Substitutions in a nanobody against a PaaX-like Cas2-like domain

The surface this nanobody covers combines a hydrophobic patch of beta strands, several loops and a positively charged stretch of helix. It belongs to the central Cas2-like domain of a PaaX-like transcriptional repressor protein from the Parcubacteria group. Nothing here rests on a binding measurement, as every structure and outcome is a computed prediction.

Target sequence: MIDRLKRKNIIEKQLTGVILSKNGKEYVRRKIDSLKQFSKPKNISKDKNLLLMFDVPTERKPEREWLRWHLKKFDYMMIQKSVWVGPSPLPAEFKKYLEEIKLDKCIRIFKLARSYIE

Starting nanobody sequence: QVQLVESGGGLVQPGGSLRLSCAASGFTISRNFMSWVRQAPGEGFEWVSSILANGRILDGDSAKGRFTTSRDDAKNTLYLQMSNLQPEDTGVYYCATAYDDDDGDSHISWGQGTQVTVSS

Residues are numbered sequentially along each chain, without an antibody numbering scheme. At the start, the binder's F33 in CDR1 and framework W47 lie over the strands around target L51. CDR2 rests against target I79 and the loop from L112 to I117. CDR3 reaches the target loops holding D55, T58 and S82, and the helix holding R64. Each trial modifies the parent, meaning the best design so far, and is judged against it.

Trial 1 makes S50L in CDR2, and the modelled interaction gets much weaker. The small serine only grazes target L51. Leucine makes fuller contact, but the binder's F33 loses its own contact with L51. Pairing two hydrophobic side chains looks attractive, yet this spot is probably crowded already, so the added bulk displaces a useful neighbour. The starting design remains the parent.

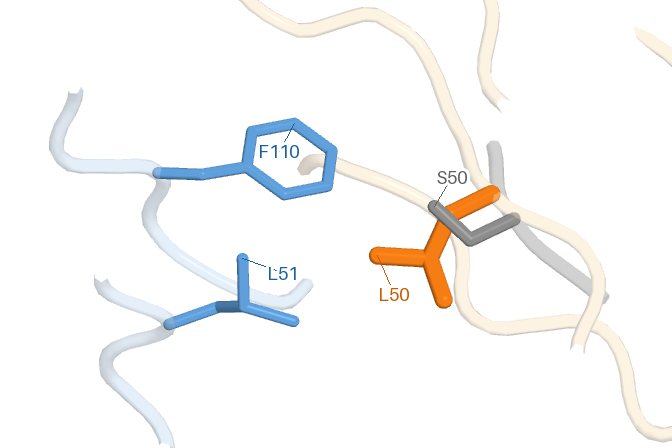
S50L near target L51 and F110, with the old side chain in gray, the new one in orange and target residues in blue. Dashes in these pictures mark polar contacts in a single prediction; the description keeps to bonds found in a majority of the models.

Trial 2 makes A98V in CDR3, and the modelled interaction gets stronger. Valine keeps alanine's backbone hydrogen bond to target Q80 and also reaches target V83. Elsewhere, binder L52 settles against target Y116 and binder D100 against target Q80 and K81, while the binder's W47 and I108 lose touch with target K111 and M53, respectively. A slightly larger hydrophobic group plausibly fills spare room and helps seat the loop. A98V is carried forward in the new parent.

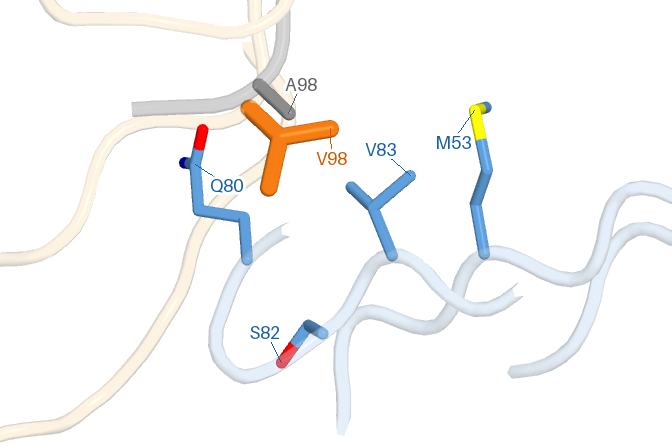
A98V beside target M53, Q80, S82 and V83.

In trial 3, R31G in CDR1 and D100E in CDR3 are combined as R31G+D100E, which weakens the modelled interaction. R31 only brushes target Q80, and glycine makes no lasting contact. Glutamate at 100 stays against target K81 but leaves Q80, while binder R56 gains a hydrogen bond to target Y116. The longer acid may fit less well despite its identical charge, or glycine may loosen CDR1. The pair is dropped.

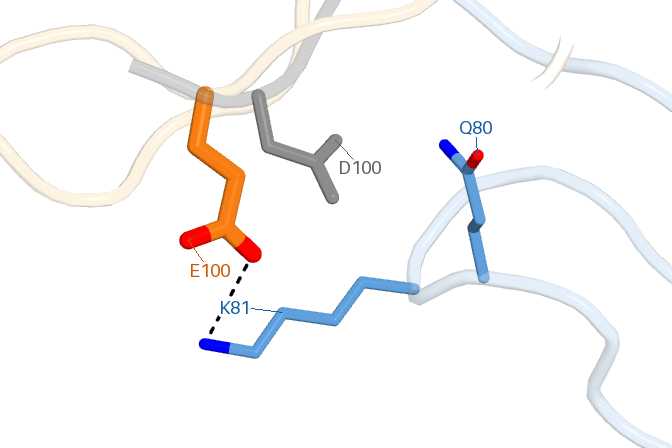
D100E beside target Q80 and K81.

Trial 4 makes L58K in CDR2, and the modelled interaction becomes far weaker. Leucine lies against target L112 and Y116, whereas with lysine the binder can no longer be placed reliably. The likely cause is a charge forced into hydrophobic surroundings, where it would give up water without gaining a partner. L58 stays.

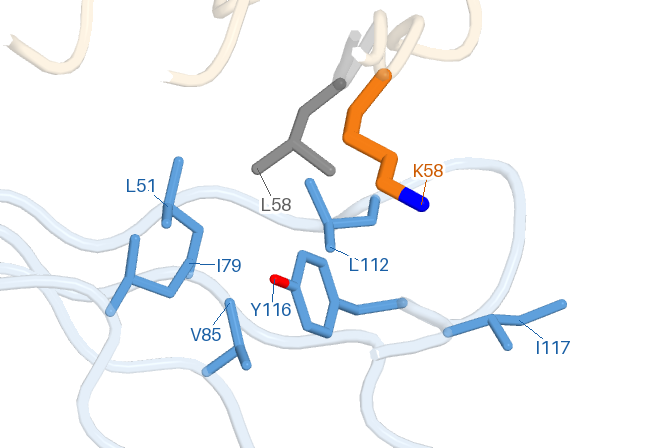
L58K among target L51, I79, L112 and Y116.

With G104Q+D105M in CDR3, trial 5 yields a weaker modelled interaction. G104 has only glancing contact with target R68 and K81, and Q104 forms a backbone hydrogen bond to target R64. Methionine at 105 lies against target T58 and R64 but cannot reproduce aspartate's hydrogen bond to the first or salt bridge to the second. Binder D100 also leaves target Q80. Losing the charge pair is a plausible cost, although the two substitutions cannot be separated. Neither is kept.

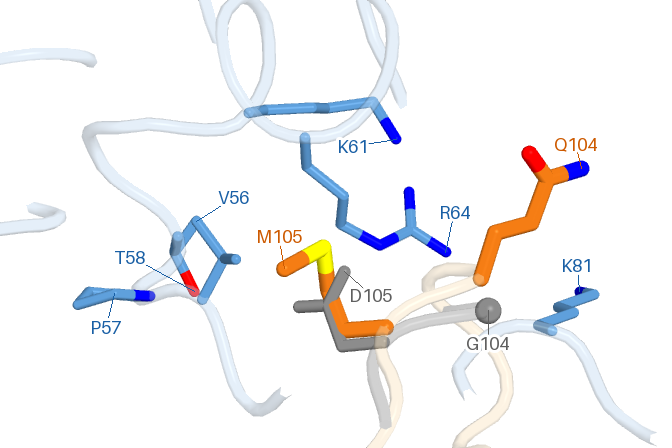
G104Q+D105M near target T58, K61, R64 and K81.

Trial 6 pairs R56S in CDR2 with G104V, and the modelled interaction weakens. R56 rests against target Y116 and I117 and hydrogen-bonds to the I117 backbone, while serine merely skims Y116. V104 meets target V18 and T58 and makes backbone hydrogen bonds to T58 and R64. Binder D100 and D103 gain hydrogen bonds too, but D105 loses its salt bridge to target R64 and D100 its contact with Q80. The new contacts apparently fail to repay those given up in both loops, and the parent stands.

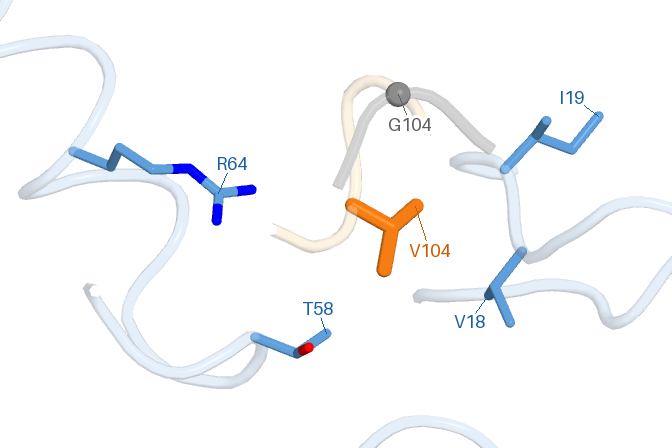
G104V near target V18, T58 and R64, with the old binder laid onto the new pose.

Trial 7 makes S106L in CDR3, giving a weaker modelled interaction. Serine hydrogen-bonds to target S82, whereas leucine can only lean against S82 and D55. The change spreads: binder F33 trades target M53 and a backbone bond to Q80 for contact with I79, V98 shifts from target V83 to M53, and D100 gains a hydrogen bond to Q80. This polar site seems to suit a small hydroxyl better than hydrophobic bulk, so S106 is retained.

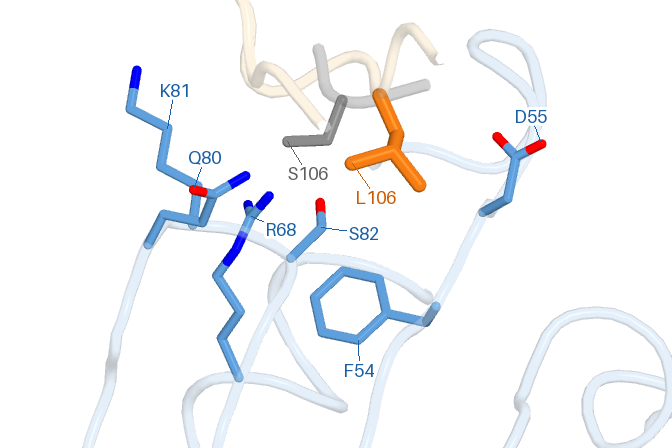
S106L near target D55, Q80, K81 and S82.

Trial 8 combines F33T+S50K, and the modelled interaction gets much weaker. In the parent, F33 covers target L51, M53 and V83, with S50 at the edge of L51. The variant has no dependable pose, so its contacts cannot be read. Shrinking a central hydrophobic side chain and putting a charge beside it could each be responsible. Both are discarded.

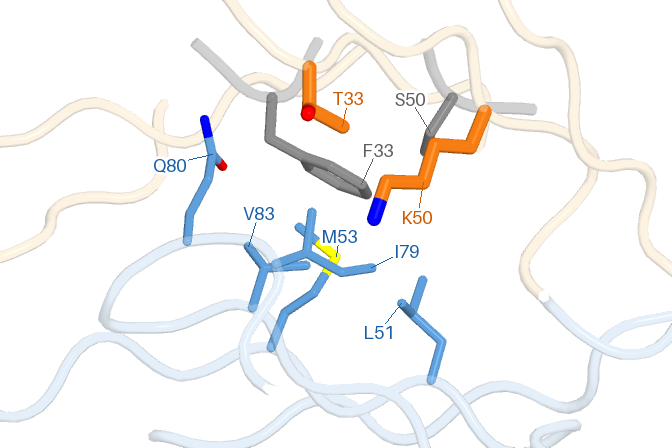
F33T+S50K by target L51, M53, I79 and V83.

Trial 9 makes F33M, which leaves the modelled interaction about the same. Methionine keeps the contacts with target M53 and V83 and the backbone bond to Q80. It does not reach target L51, but binder L58 now does, and D100 slips off target Q80. This suggests that position 33 needs a sizeable hydrophobic group rather than a ring as such. The parent keeps F33.

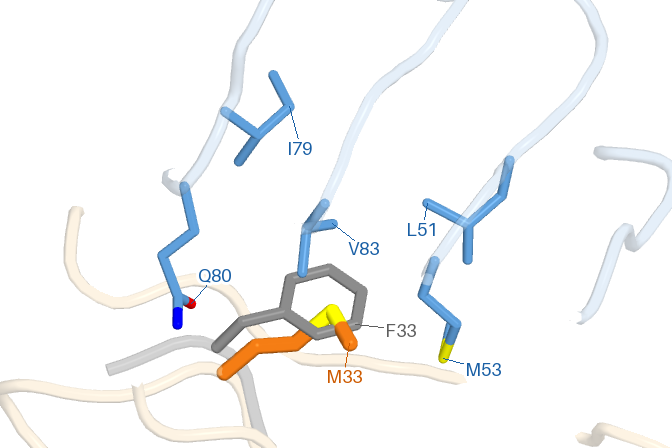
F33M against target L51, M53, Q80 and V83.

After V98L in trial 10, the modelled interaction is essentially unchanged. Like valine, leucine touches target V83 and bonds to Q80 through its backbone. Binder L58 reaches target L51, and D100 exchanges its close fit against Q80 for hydrogen bonds to Q80 and the S82 backbone. Binder F33 and S106 lose their hydrogen bonds to target Q80 and S82, respectively. Gains and losses appear to cancel, and V98 stays.

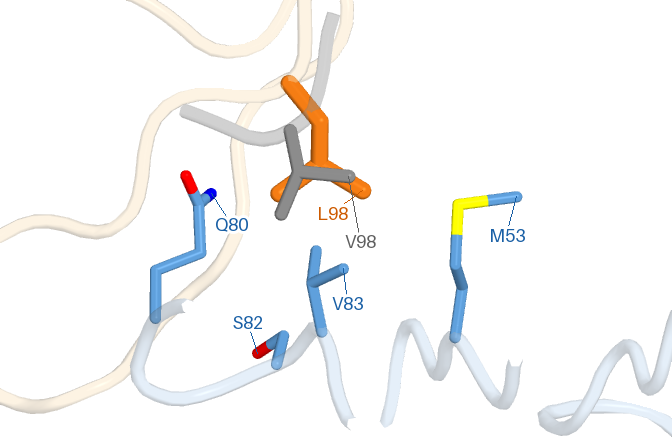
V98L beside target M53, Q80, S82 and V83.

Trial 11 introduces D100N+D103L in CDR3, and the modelled interaction gets weaker. D100 sits against target Q80 and K81, but asparagine retains only a faint contact with K81. Position 103 has no lasting contact as either residue, and binder L52 leaves target Y116. Removing negative charge near a lysine-bearing loop may be the cost, although an indirect effect of L103 is possible. The pair is not kept.

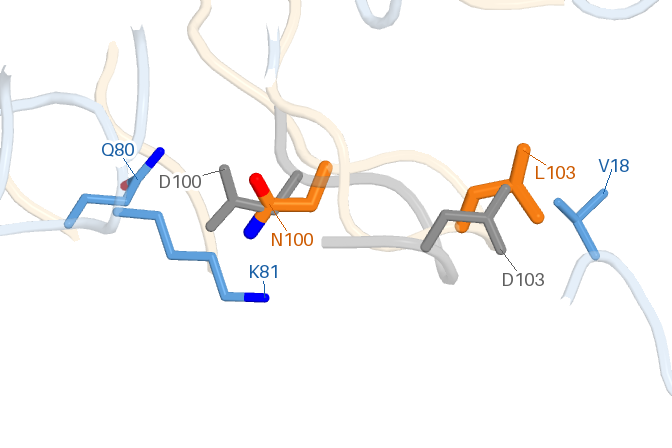
D100N+D103L near target V18, Q80 and K81.

Trial 12 makes D59I in CDR2, with no real change in the modelled interaction. Both residues hydrogen-bond to target A113 backbone to backbone, and isoleucine adds some contact with that alanine. A main-chain bond needs no particular side chain, which probably explains why so drastic a swap is tolerated. D59 remains.

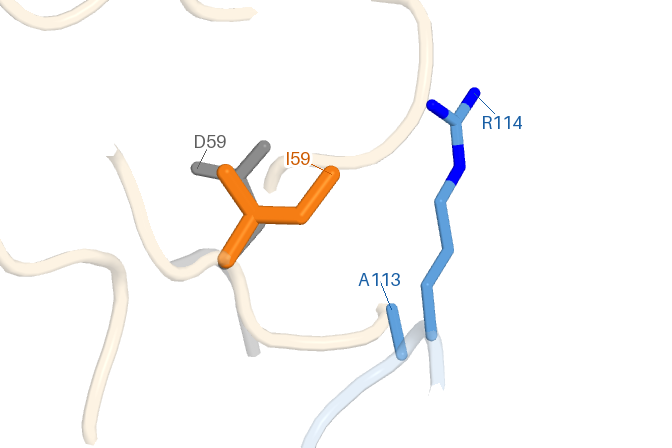
D59I next to target A113 and R114.

In trial 13, R56Y leaves the modelled interaction about level. Tyrosine, like arginine, lies against target Y116 and hydrogen-bonds to the I117 backbone, though it makes less contact with I117 otherwise. Reach and a hydrogen-bonding tip, which serine could not supply together, seem to matter more here than positive charge. The parent keeps R56.

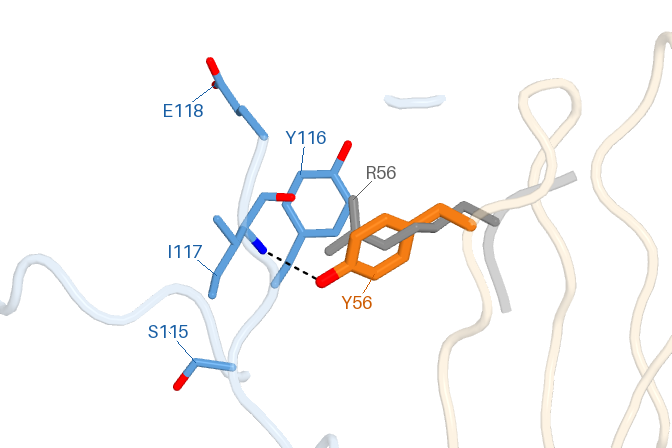
R56Y alongside target Y116, I117 and E118.

Trial 14 joins N32Q in CDR1 with I108R in CDR3, and the modelled interaction strengthens. N32 just grazes target Q80, and glutamine has no lasting contact. I108 rests against target D55 with a backbone hydrogen bond. Arginine stays against D55, forms a salt bridge with it and hydrogen-bonds to the target F54 backbone. Binder L58 reaches target L51 and D100 bonds to Q80 and the S82 backbone, while F33 loses its bond to Q80 and V98 its contact with V83. The new charge pair is an appealing explanation, but neither substitution is tested alone. Both enter the new parent.

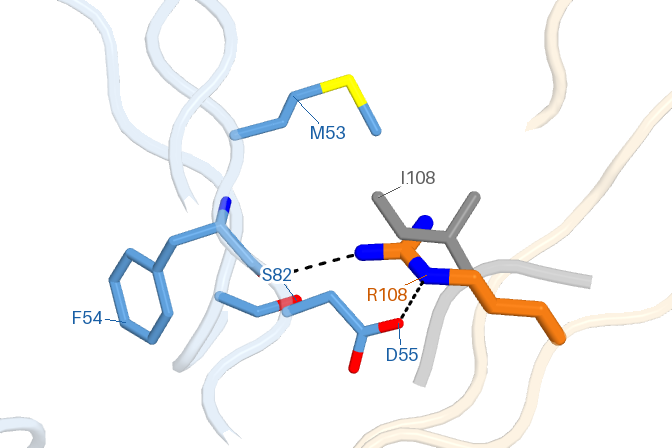
I108R near target M53, F54, D55 and S82.

Trial 15 makes V98T+R108Y, and the result is a much weaker modelled interaction. Threonine preserves the backbone bond to target Q80. Tyrosine still lies against target D55 but has neither the salt bridge nor the bond to F54. Binder L52 also leaves target Y116, and G104 loses the backbone bond to R64 that it makes in this parent. The result fits a role for arginine's charge, though a polar group at 98 may also hurt. Both are rejected.

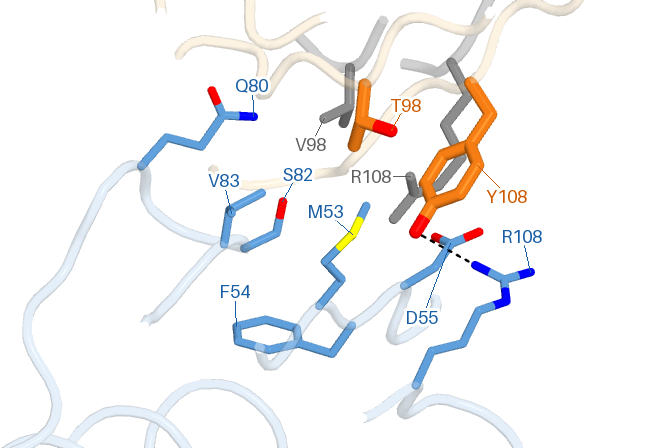
V98T+R108Y near target F54, D55, Q80 and V83.

In trial 16, N54S in CDR2 and G104D together make the modelled interaction far weaker. N54 only brushes target Y116, and serine loses that touch. D104 gives up glycine's backbone bond to target R64 for one to R68 and forms salt bridges with K61 and K81, but it approaches the like-charged target E65. Binder D100 loses its close fit against target Q80, and D101 its backbone bond to K81. Repulsion and a rearranged loop may outweigh the salt bridges, though the contacts do not fully explain so large a loss. The parent is unchanged.

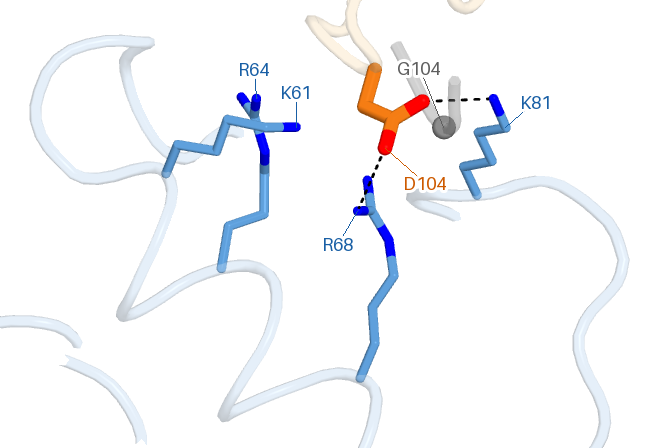
G104D among target K61, R64, R68 and K81.

The best design overall comes from trial 14 and carries N32Q+A98V+I108R. Its modelled interaction is much stronger than that of the starting nanobody, and its interface is predicted with confidence.

Final sequence: QVQLVESGGGLVQPGGSLRLSCAASGFTISRQFMSWVRQAPGEGFEWVSSILANGRILDGDSAKGRFTTSRDDAKNTLYLQMSNLQPEDTGVYYCATVYDDDDGDSHRSWGQGTQVTVSS

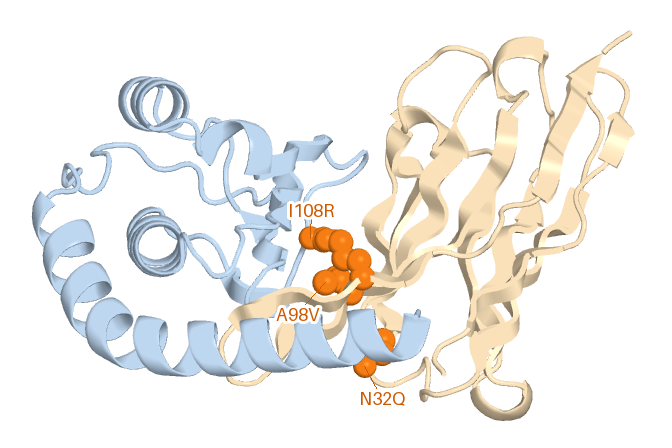
The whole final complex, with the target in pale blue, the binder in pale orange and the side chains that differ from the start as orange spheres.

The predictions favor hydrophobic cover for the target's L51, M53, I79, V83, L112 and Y116, supplied by binder F33, W47, L52 and L58. Methionine also serves at 33, and valine or leucine suits 98. Position 56 appears to want a long side chain that can hydrogen-bond to the target I117 backbone, while 59 works through its main chain. Around this core, the favored design has matched polar partners: binder D100 at the target's Q80 to S82 loop, D105 at T58 and R64, S106 at S82, and R108 at D55.

The predictions argue against bulk at binder positions 50 and 106, lysine at 58, and probably the loss of charge at 100, 105 or 108. Glycine is the safest choice at 104, since every replacement gives a weaker modelled interaction, although each comes with a second substitution. On this surface, a new contact is expected to help only if it does not cost more in neighbouring contacts than it adds.